Designing a minibinder for a Rho termination factor-like domain protein

The target is a Rho termination factor-like N-terminal domain-containing protein from Caudoviricetes: MKSVLLKLTSAIVIAGSIAKAGEVVEVTELEAKNLLARGKGVLNDEQPADEVDLDLSKKTKDQLLEIADNLEIEGAAKMNKAQLIEAIEAADNGQEEETE

The starting design is a 73-residue minibinder: SNFFRRLRIRYNYYRILRIMRRYPEFEQYYTEEFIRRVLRVLVNNPEPLTDKELEEVVLNMLEDYIEEKLAQQ

Computed backbone of the complex, before any changes:
């Protein structure tokens, strides 16, 4: 496979569609070289996917608070790391209601 | 409706003209063909753009357009 993930630093047009700064796009190696050379993005191998897939126990409390805020967990600022992990996992389990 | 779509196109056309006036060094490339290509992209992508995002899109498309024209020589 010859695909590369780039995180855009500038809005661009790809195949007739607009992709904005901050978006992650999948492009060919040639397209990636062109976009990197023009300063339109940076390689995205190590940031968003790794942080999303990482074990919650390895995250800092600040990272867990950000996740909890995105999940709208009340009282997260007063929770310790273990409590944050449990609350986040409980919010994720609510999504399992669709799977049975 | 067609009425609001035409207003949006006309508004975005004016915004594109303001961007092009900031970059007069590329005036030779501000052809009707280029402007129509930019407008077509905006019609097909109706999500609102900030002025900064629109400028970024226009400049990105201009870079591609210039490369295309140079390759035709």
């Amino acid at each position: 496979m010859k695909s590369v993930l780039l995180k855009l630093t500038s809005a661009i047009v790809i195949a007739g569609s607009i992709a904005k700064a901050g978006e992650v796009v999948e492009v060919t190696e040639l397209e990636a070289k062109n976009l990197l050379a023009r300063g339109k993005g940076v390689l995205n191998d190590e940031q968003p996917a790794d942080e999303v897939d990482l074990d919650l126990s390895k995250k800092t409390k600040d990272q867990l608070l950000e996740i909890a805020d995105n999940l709208e967990i009340e009282g997260a600022a007063k929770m310790n790391k273990a409590q944050l992990i449990e609350a986040i996992e409980a919010a994720d389990n609510g999504q399992e209601e669709e799977t049975e | 409706s067609n009425f609001f779509r035409r207003l949006r196109i006309r508004y975005n056309y004016y915004r594109i003209l303001r961007i092009m006036r900031r970059y007069p060094e590329f005036e030779q490339y501000y052809t009707e063909e280029f402007i129509r290509r930019v407008l077509r992209v905006l019609v097909n992508n109706p999500e609102p753009l900030t002025d900064k995002e629109l400028e970024e899109v226009v400049l990105n498309m201009l870079e591609d357009y210039i490369e295309e024209k140079l390759a035709q020589q």

The site has a hydrophobic centre, formed by target strand residues Ile12, Val13 and Ile18, which binder Val41, Leu49, Val57, Asn60 and Met61 cover. Positive charges flank it. Target Lys20 pairs with binder Glu47 and Glu53, target Arg38 with binder Glu63, Asp64 and Glu67, and target Lys40 with binder Glu63.

All structures and outcomes here are computed rather than measured, and real binding may differ. Every substitution is made in the binder, starting from the best design so far, called the template.

1. Were the binder to carry glutamate 53 to proline and glutamate 67 to serine, how would it fare against the starting design?

Prediction: Likely far worse, with no reliable bound structure. In the template these third-helix glutamates form salt bridges to target Lys20 and Arg38, respectively. Both charges go, and proline may also distort the helix, but the effects cannot be separated.

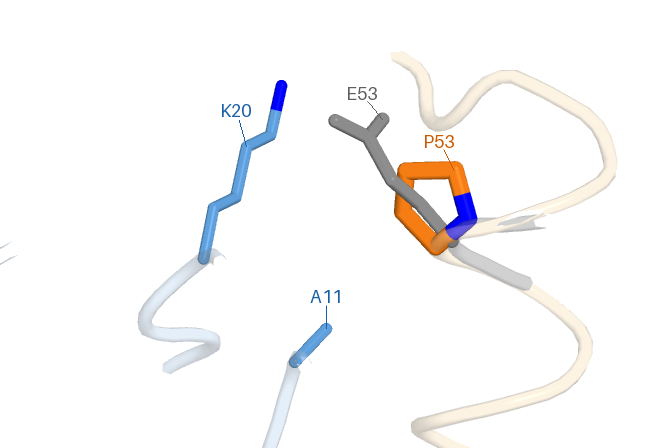
Glutamate 53 to proline, laid onto the template's pose near target Ala11 and Lys20, with the old side chain gray, the new one orange and target residues blue. Only one of the repeated predictions is pictured each time, with dashes for its possible hydrogen bonds; some don't hold up in repeat predictions, and the text doesn't count them.

2. What is the binding consequence of asparagine 60 to aspartate?

Prediction: Enhanced binding, and this becomes the template. On the third helix, Asp60 keeps asparagine's packing against target Ile12 and its hydrogen bond to the backbone of target Val13, and adds a salt bridge to target Arg38. Adding charge without changing shape seems to outweigh the losses around that arginine: bridges from binder Asp64 and Glu67, and packing from binder Glu63.

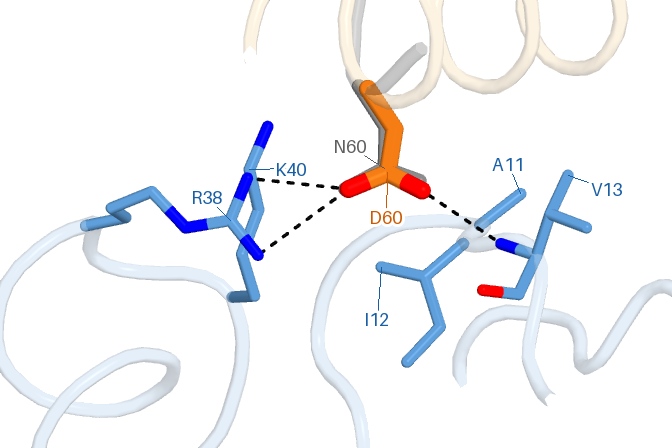
Asparagine 60 to aspartate, with target Ile12, Val13 and Arg38.

3. Does asparagine 45 to phenylalanine improve binding?

Prediction: No, a regression. In a binder loop, Asn45 hydrogen-bonds to the target backbone at Gly16 and Ile18 and rests against target Ser17 and Ile18. Phenylalanine lies against target Ile18 and Lys20, but its ring cannot make those hydrogen bonds, which may be the cost in this template.

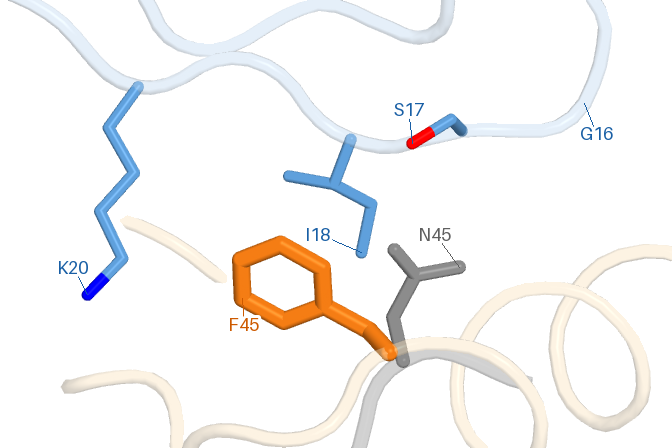
Asparagine 45 to phenylalanine, with target Gly16, Ser17, Ile18 and Lys20.

4. How would the binder fare with both asparagine 45 to phenylalanine and aspartate 64 to glutamine?

Prediction: Likely better than the template, and both are kept. Phe45 again meets target Ile18 and Lys20. On the third helix, Asp64 only grazes target Arg38, while Gln64 grazes target Val13 and Arg38. Glutamine is the sole difference from design 3, so it helps when Phe45 is present, though such faint contacts do not explain why.

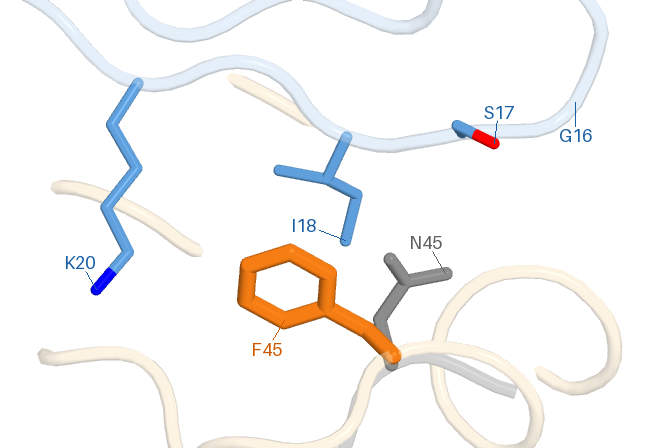
Asparagine 45 to phenylalanine in the paired substitution, near target Ile18 and Lys20.

5. What does glutamate 63 to proline do to binding?

Prediction: Greatly reduced binding, with no dependable placement on the target. Glu63 bridges to target Arg38 and Lys40. Proline removes that charge and lacks the backbone amide hydrogen a helix relies on, so either loss could be responsible.

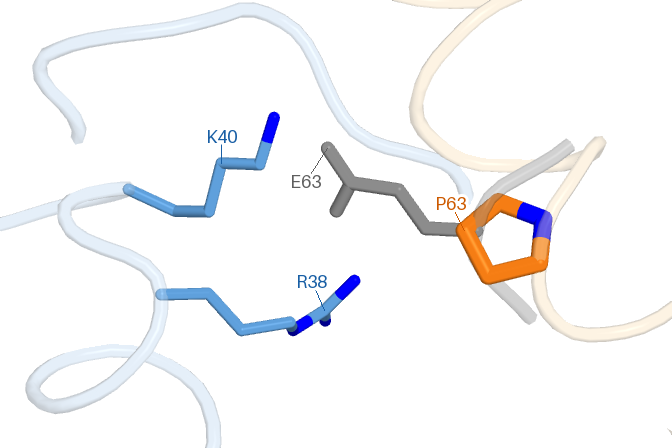
Glutamate 63 to proline, with target Arg38 and Lys40.

6. Is aspartate 60 to arginine an improvement?

Prediction: No, a large regression, and the binding mode becomes uncertain. Asp60 sits against target Ile12 while bonding to target Arg38 and the Val13 backbone. A long, positive side chain probably crowds this spot and repels the target's arginine.

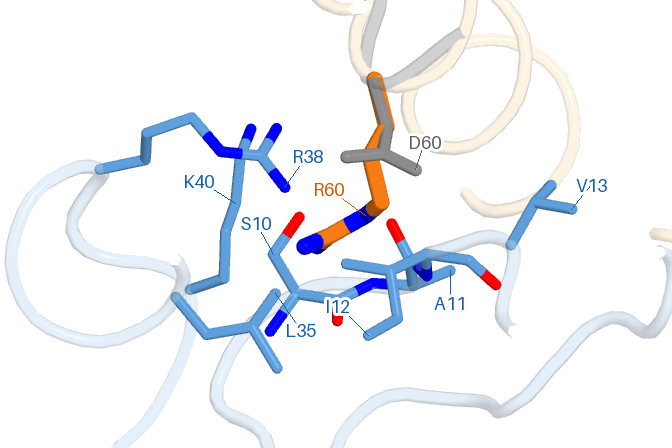
Aspartate 60 to arginine, overlaid on the template's pose near target Ile12, Val13 and Arg38.

7. Were the binder to carry phenylalanine 45 to tryptophan and glutamate 56 to lysine, how would it compare?

Prediction: Likely far worse, with no convincing complex. Phe45 contacts target Ile18 and Lys20, while third-helix Glu56 lies against target Ser10 and Ala11 and hydrogen-bonds to the latter's backbone. The larger ring may not fit, or lysine may forfeit that bond while bringing positive charge to a basic site.

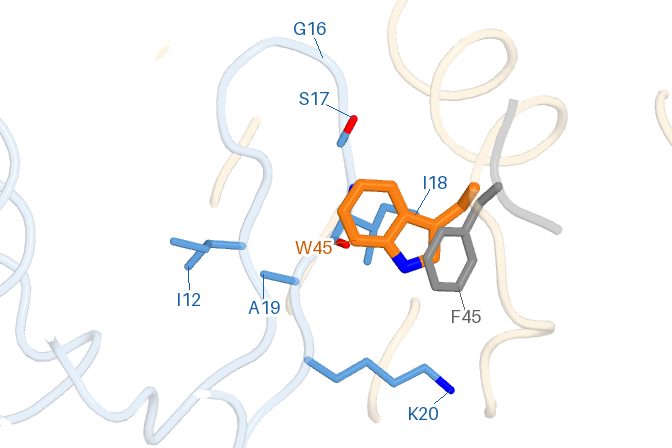
Phenylalanine 45 to tryptophan, overlaid on the template's pose near target Ile18 and Lys20.

8. What is the binding consequence of aspartate 60 to lysine?

Prediction: Greatly reduced binding, and the binder cannot be placed reliably. Like arginine, lysine can neither accept aspartate's hydrogen bond from the target Val13 backbone nor pair with target Arg38, suggesting that a long, positive residue is unsuitable here.

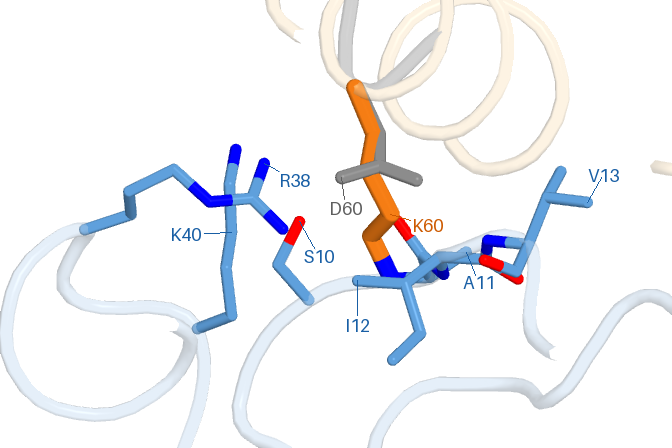
Aspartate 60 to lysine, overlaid on the template's pose near target Val13, Arg38 and Lys40.

9. Does valine 41 to leucine, together with aspartate 60 to isoleucine, improve binding?

Prediction: No, a large regression, leaving the bound arrangement unresolved. From the second helix, Val41 touches target Val13 and Ile18, and leucine keeps its hydrophobic character in a different shape. Isoleucine cannot supply Asp60's hydrogen bond or salt bridge. That loss is a plausible cause, but leucine may contribute too.

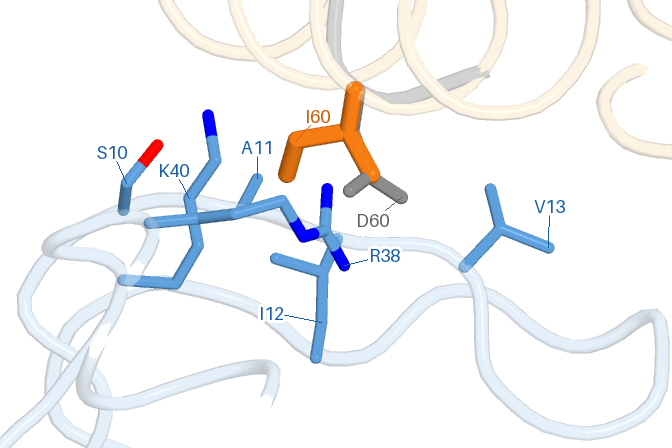
Aspartate 60 to isoleucine, overlaid on the template's pose near target Ile12, Val13 and Arg38.

10. How would a binder with asparagine 2 to methionine, valine 41 to isoleucine and leucine 59 to methionine fare?

Prediction: Likely better, and all three enter the template. Ile41 retains valine's contacts with target Val13 and Ile18 and also reaches target Gly16. Binder positions 2 and 59, in the first and third helices, make no lasting target contact before or after. An extra carbon on the same beta-branched frame may fill the interface better, although no single substitution can be credited.

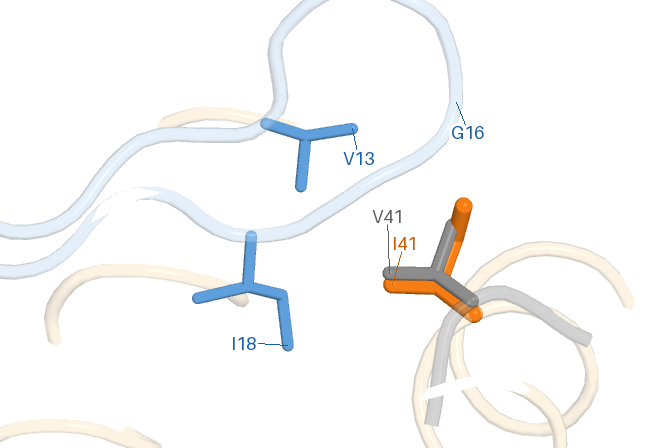
Valine 41 to isoleucine, with target Val13, Gly16 and Ile18.

11. What does glutamate 63 to lysine do to binding?

Prediction: Greatly reduced binding, with no trustworthy bound structure. A positive charge replaces the partner of target Arg38 and Lys40. Unlike proline, lysine suits helices, so this result points more directly to a need for negative charge.

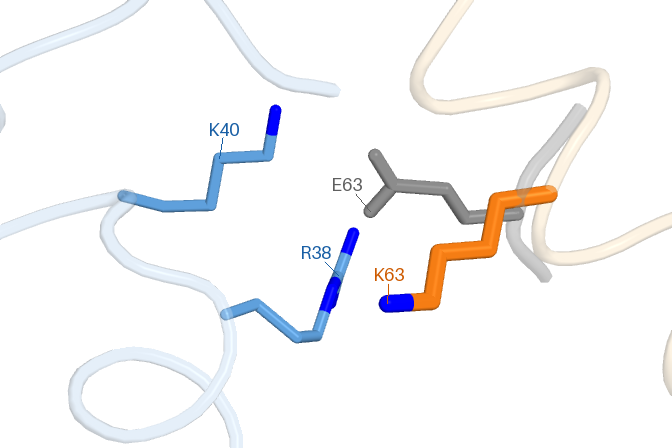
Glutamate 63 to lysine, with target Arg38 and Lys40.

12. Is isoleucine 41 to methionine, combined with glutamate 56 to methionine, an improvement?

Prediction: No, a large regression, and the binder's placement is uncertain. Flexible methionine may fit target Val13, Gly16 and Ile18 less snugly than Ile41 does. It is also a poor replacement for Glu56 in hydrogen bonding to the target Ala11 backbone. Either substitution, or both, could be responsible.

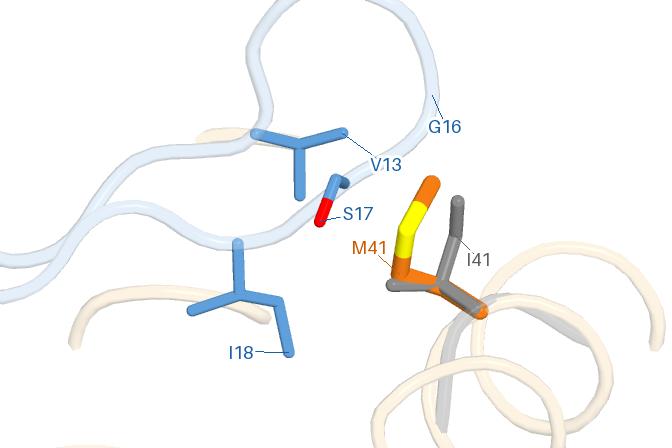
Isoleucine 41 to methionine, overlaid on the template's pose near target Val13, Gly16 and Ile18.

13. Were the binder to carry isoleucine 16 to leucine, how would it fare?

Prediction: Likely on par with the template, which keeps Ile16. Neither side chain at this first-helix position consistently touches the target, so a conservative exchange plausibly changes little.

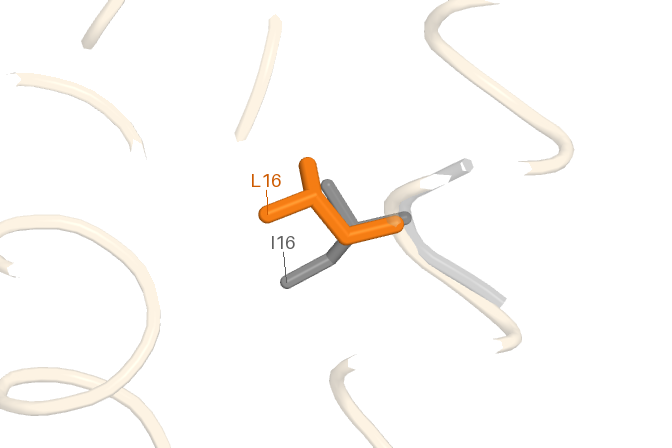
Isoleucine 16 to leucine, with no target residue near enough to draw.

14. What is the binding consequence of glutamate 53 to serine?

Prediction: Greatly reduced binding. Glu53 lies along target Lys20 and forms a salt bridge with it, whereas short, neutral serine merely brushes target Ala11. Binder Val57 gains packing against that alanine, apparently too little to compensate.

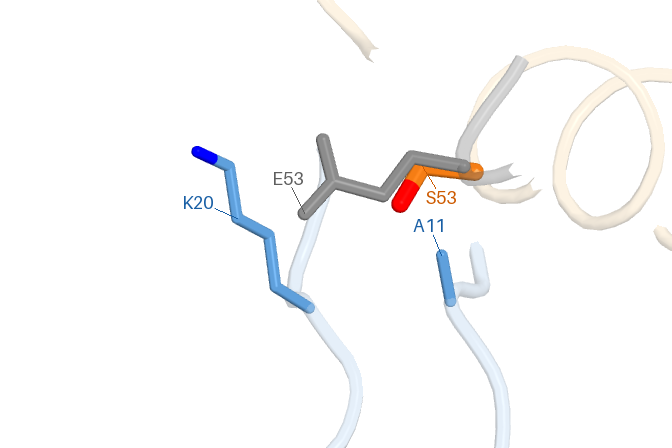
Glutamate 53 to serine, with target Ala11 and Lys20.

15. Does glutamate 47 to isoleucine improve binding?

Prediction: No, a large regression. This loop residue's salt bridge to target Lys20 gives way to a glancing contact, and binder Val57 again settles against target Ala11. Together with design 14, this suggests that the lysine needs both acidic partners.

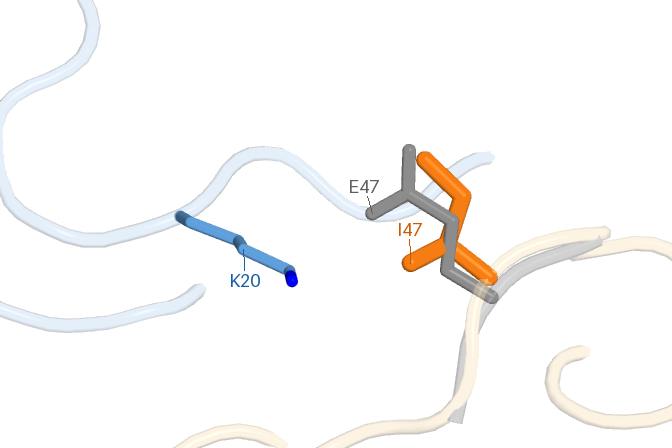
Glutamate 47 to isoleucine, with target Lys20.

16. How would the binder fare with asparagine 12 to phenylalanine?

Prediction: Likely better, and the substitution is kept. Neither residue at this first-helix position holds a target contact, but binder Pro48 gains a backbone hydrogen bond to target Lys20. The effect appears indirect, perhaps through the binder's own packing, and the contacts do not show how it arises.

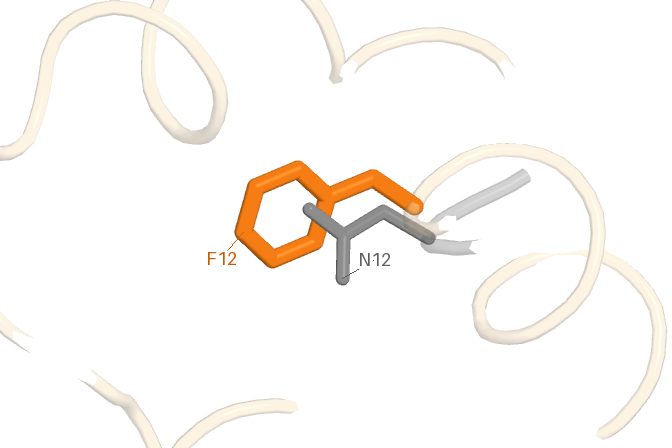
Asparagine 12 to phenylalanine, with no target residue near enough to draw.

The best design overall is design 16, predicted to bind far better than the start. It carries Met2, Phe12, Ile41, Phe45, Met59, Asp60 and Gln64: SMFFRRLRIRYFYYRILRIMRRYPEFEQYYTEEFIRRVLRILVNFPEPLTDKELEEVVMDMLEQYIEEKLAQQ

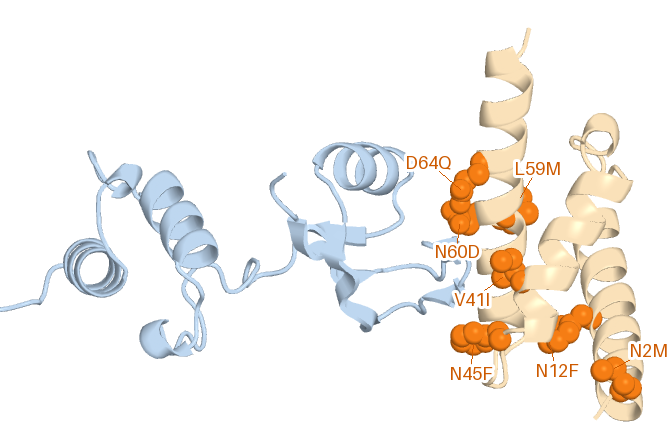
The whole final complex, with the target pale blue, the binder pale orange and side chains that differ from the start as orange spheres.

The predictions favor a binder that covers the target's hydrophobic strands and sets acidic residues against the basic ones on either side. At the centre, binder Ile41, Leu49, Val57 and Met61 cover target Val13 and Ile18. Beta-branched side chains suit binder position 41, while leucine and methionine appear there only in unfavorable double substitutions. Binder Phe45 extends the cover to target Lys20, but is favored only alongside binder Gln64.

Around this centre, the favored binder has Glu47 and Glu53 for target Lys20, Glu63 for target Arg38 and Lys40, and a short acid, Asp60, that reaches both target Arg38 and the target Val13 backbone. Binder Glu56 adds a hydrogen bond to the target Ala11 backbone, though its contribution is never isolated. The predictions argue against removing these acids, reversing their charge or replacing them with proline in the third helix. They also leave room for gains away from the interface, as with binder Phe12.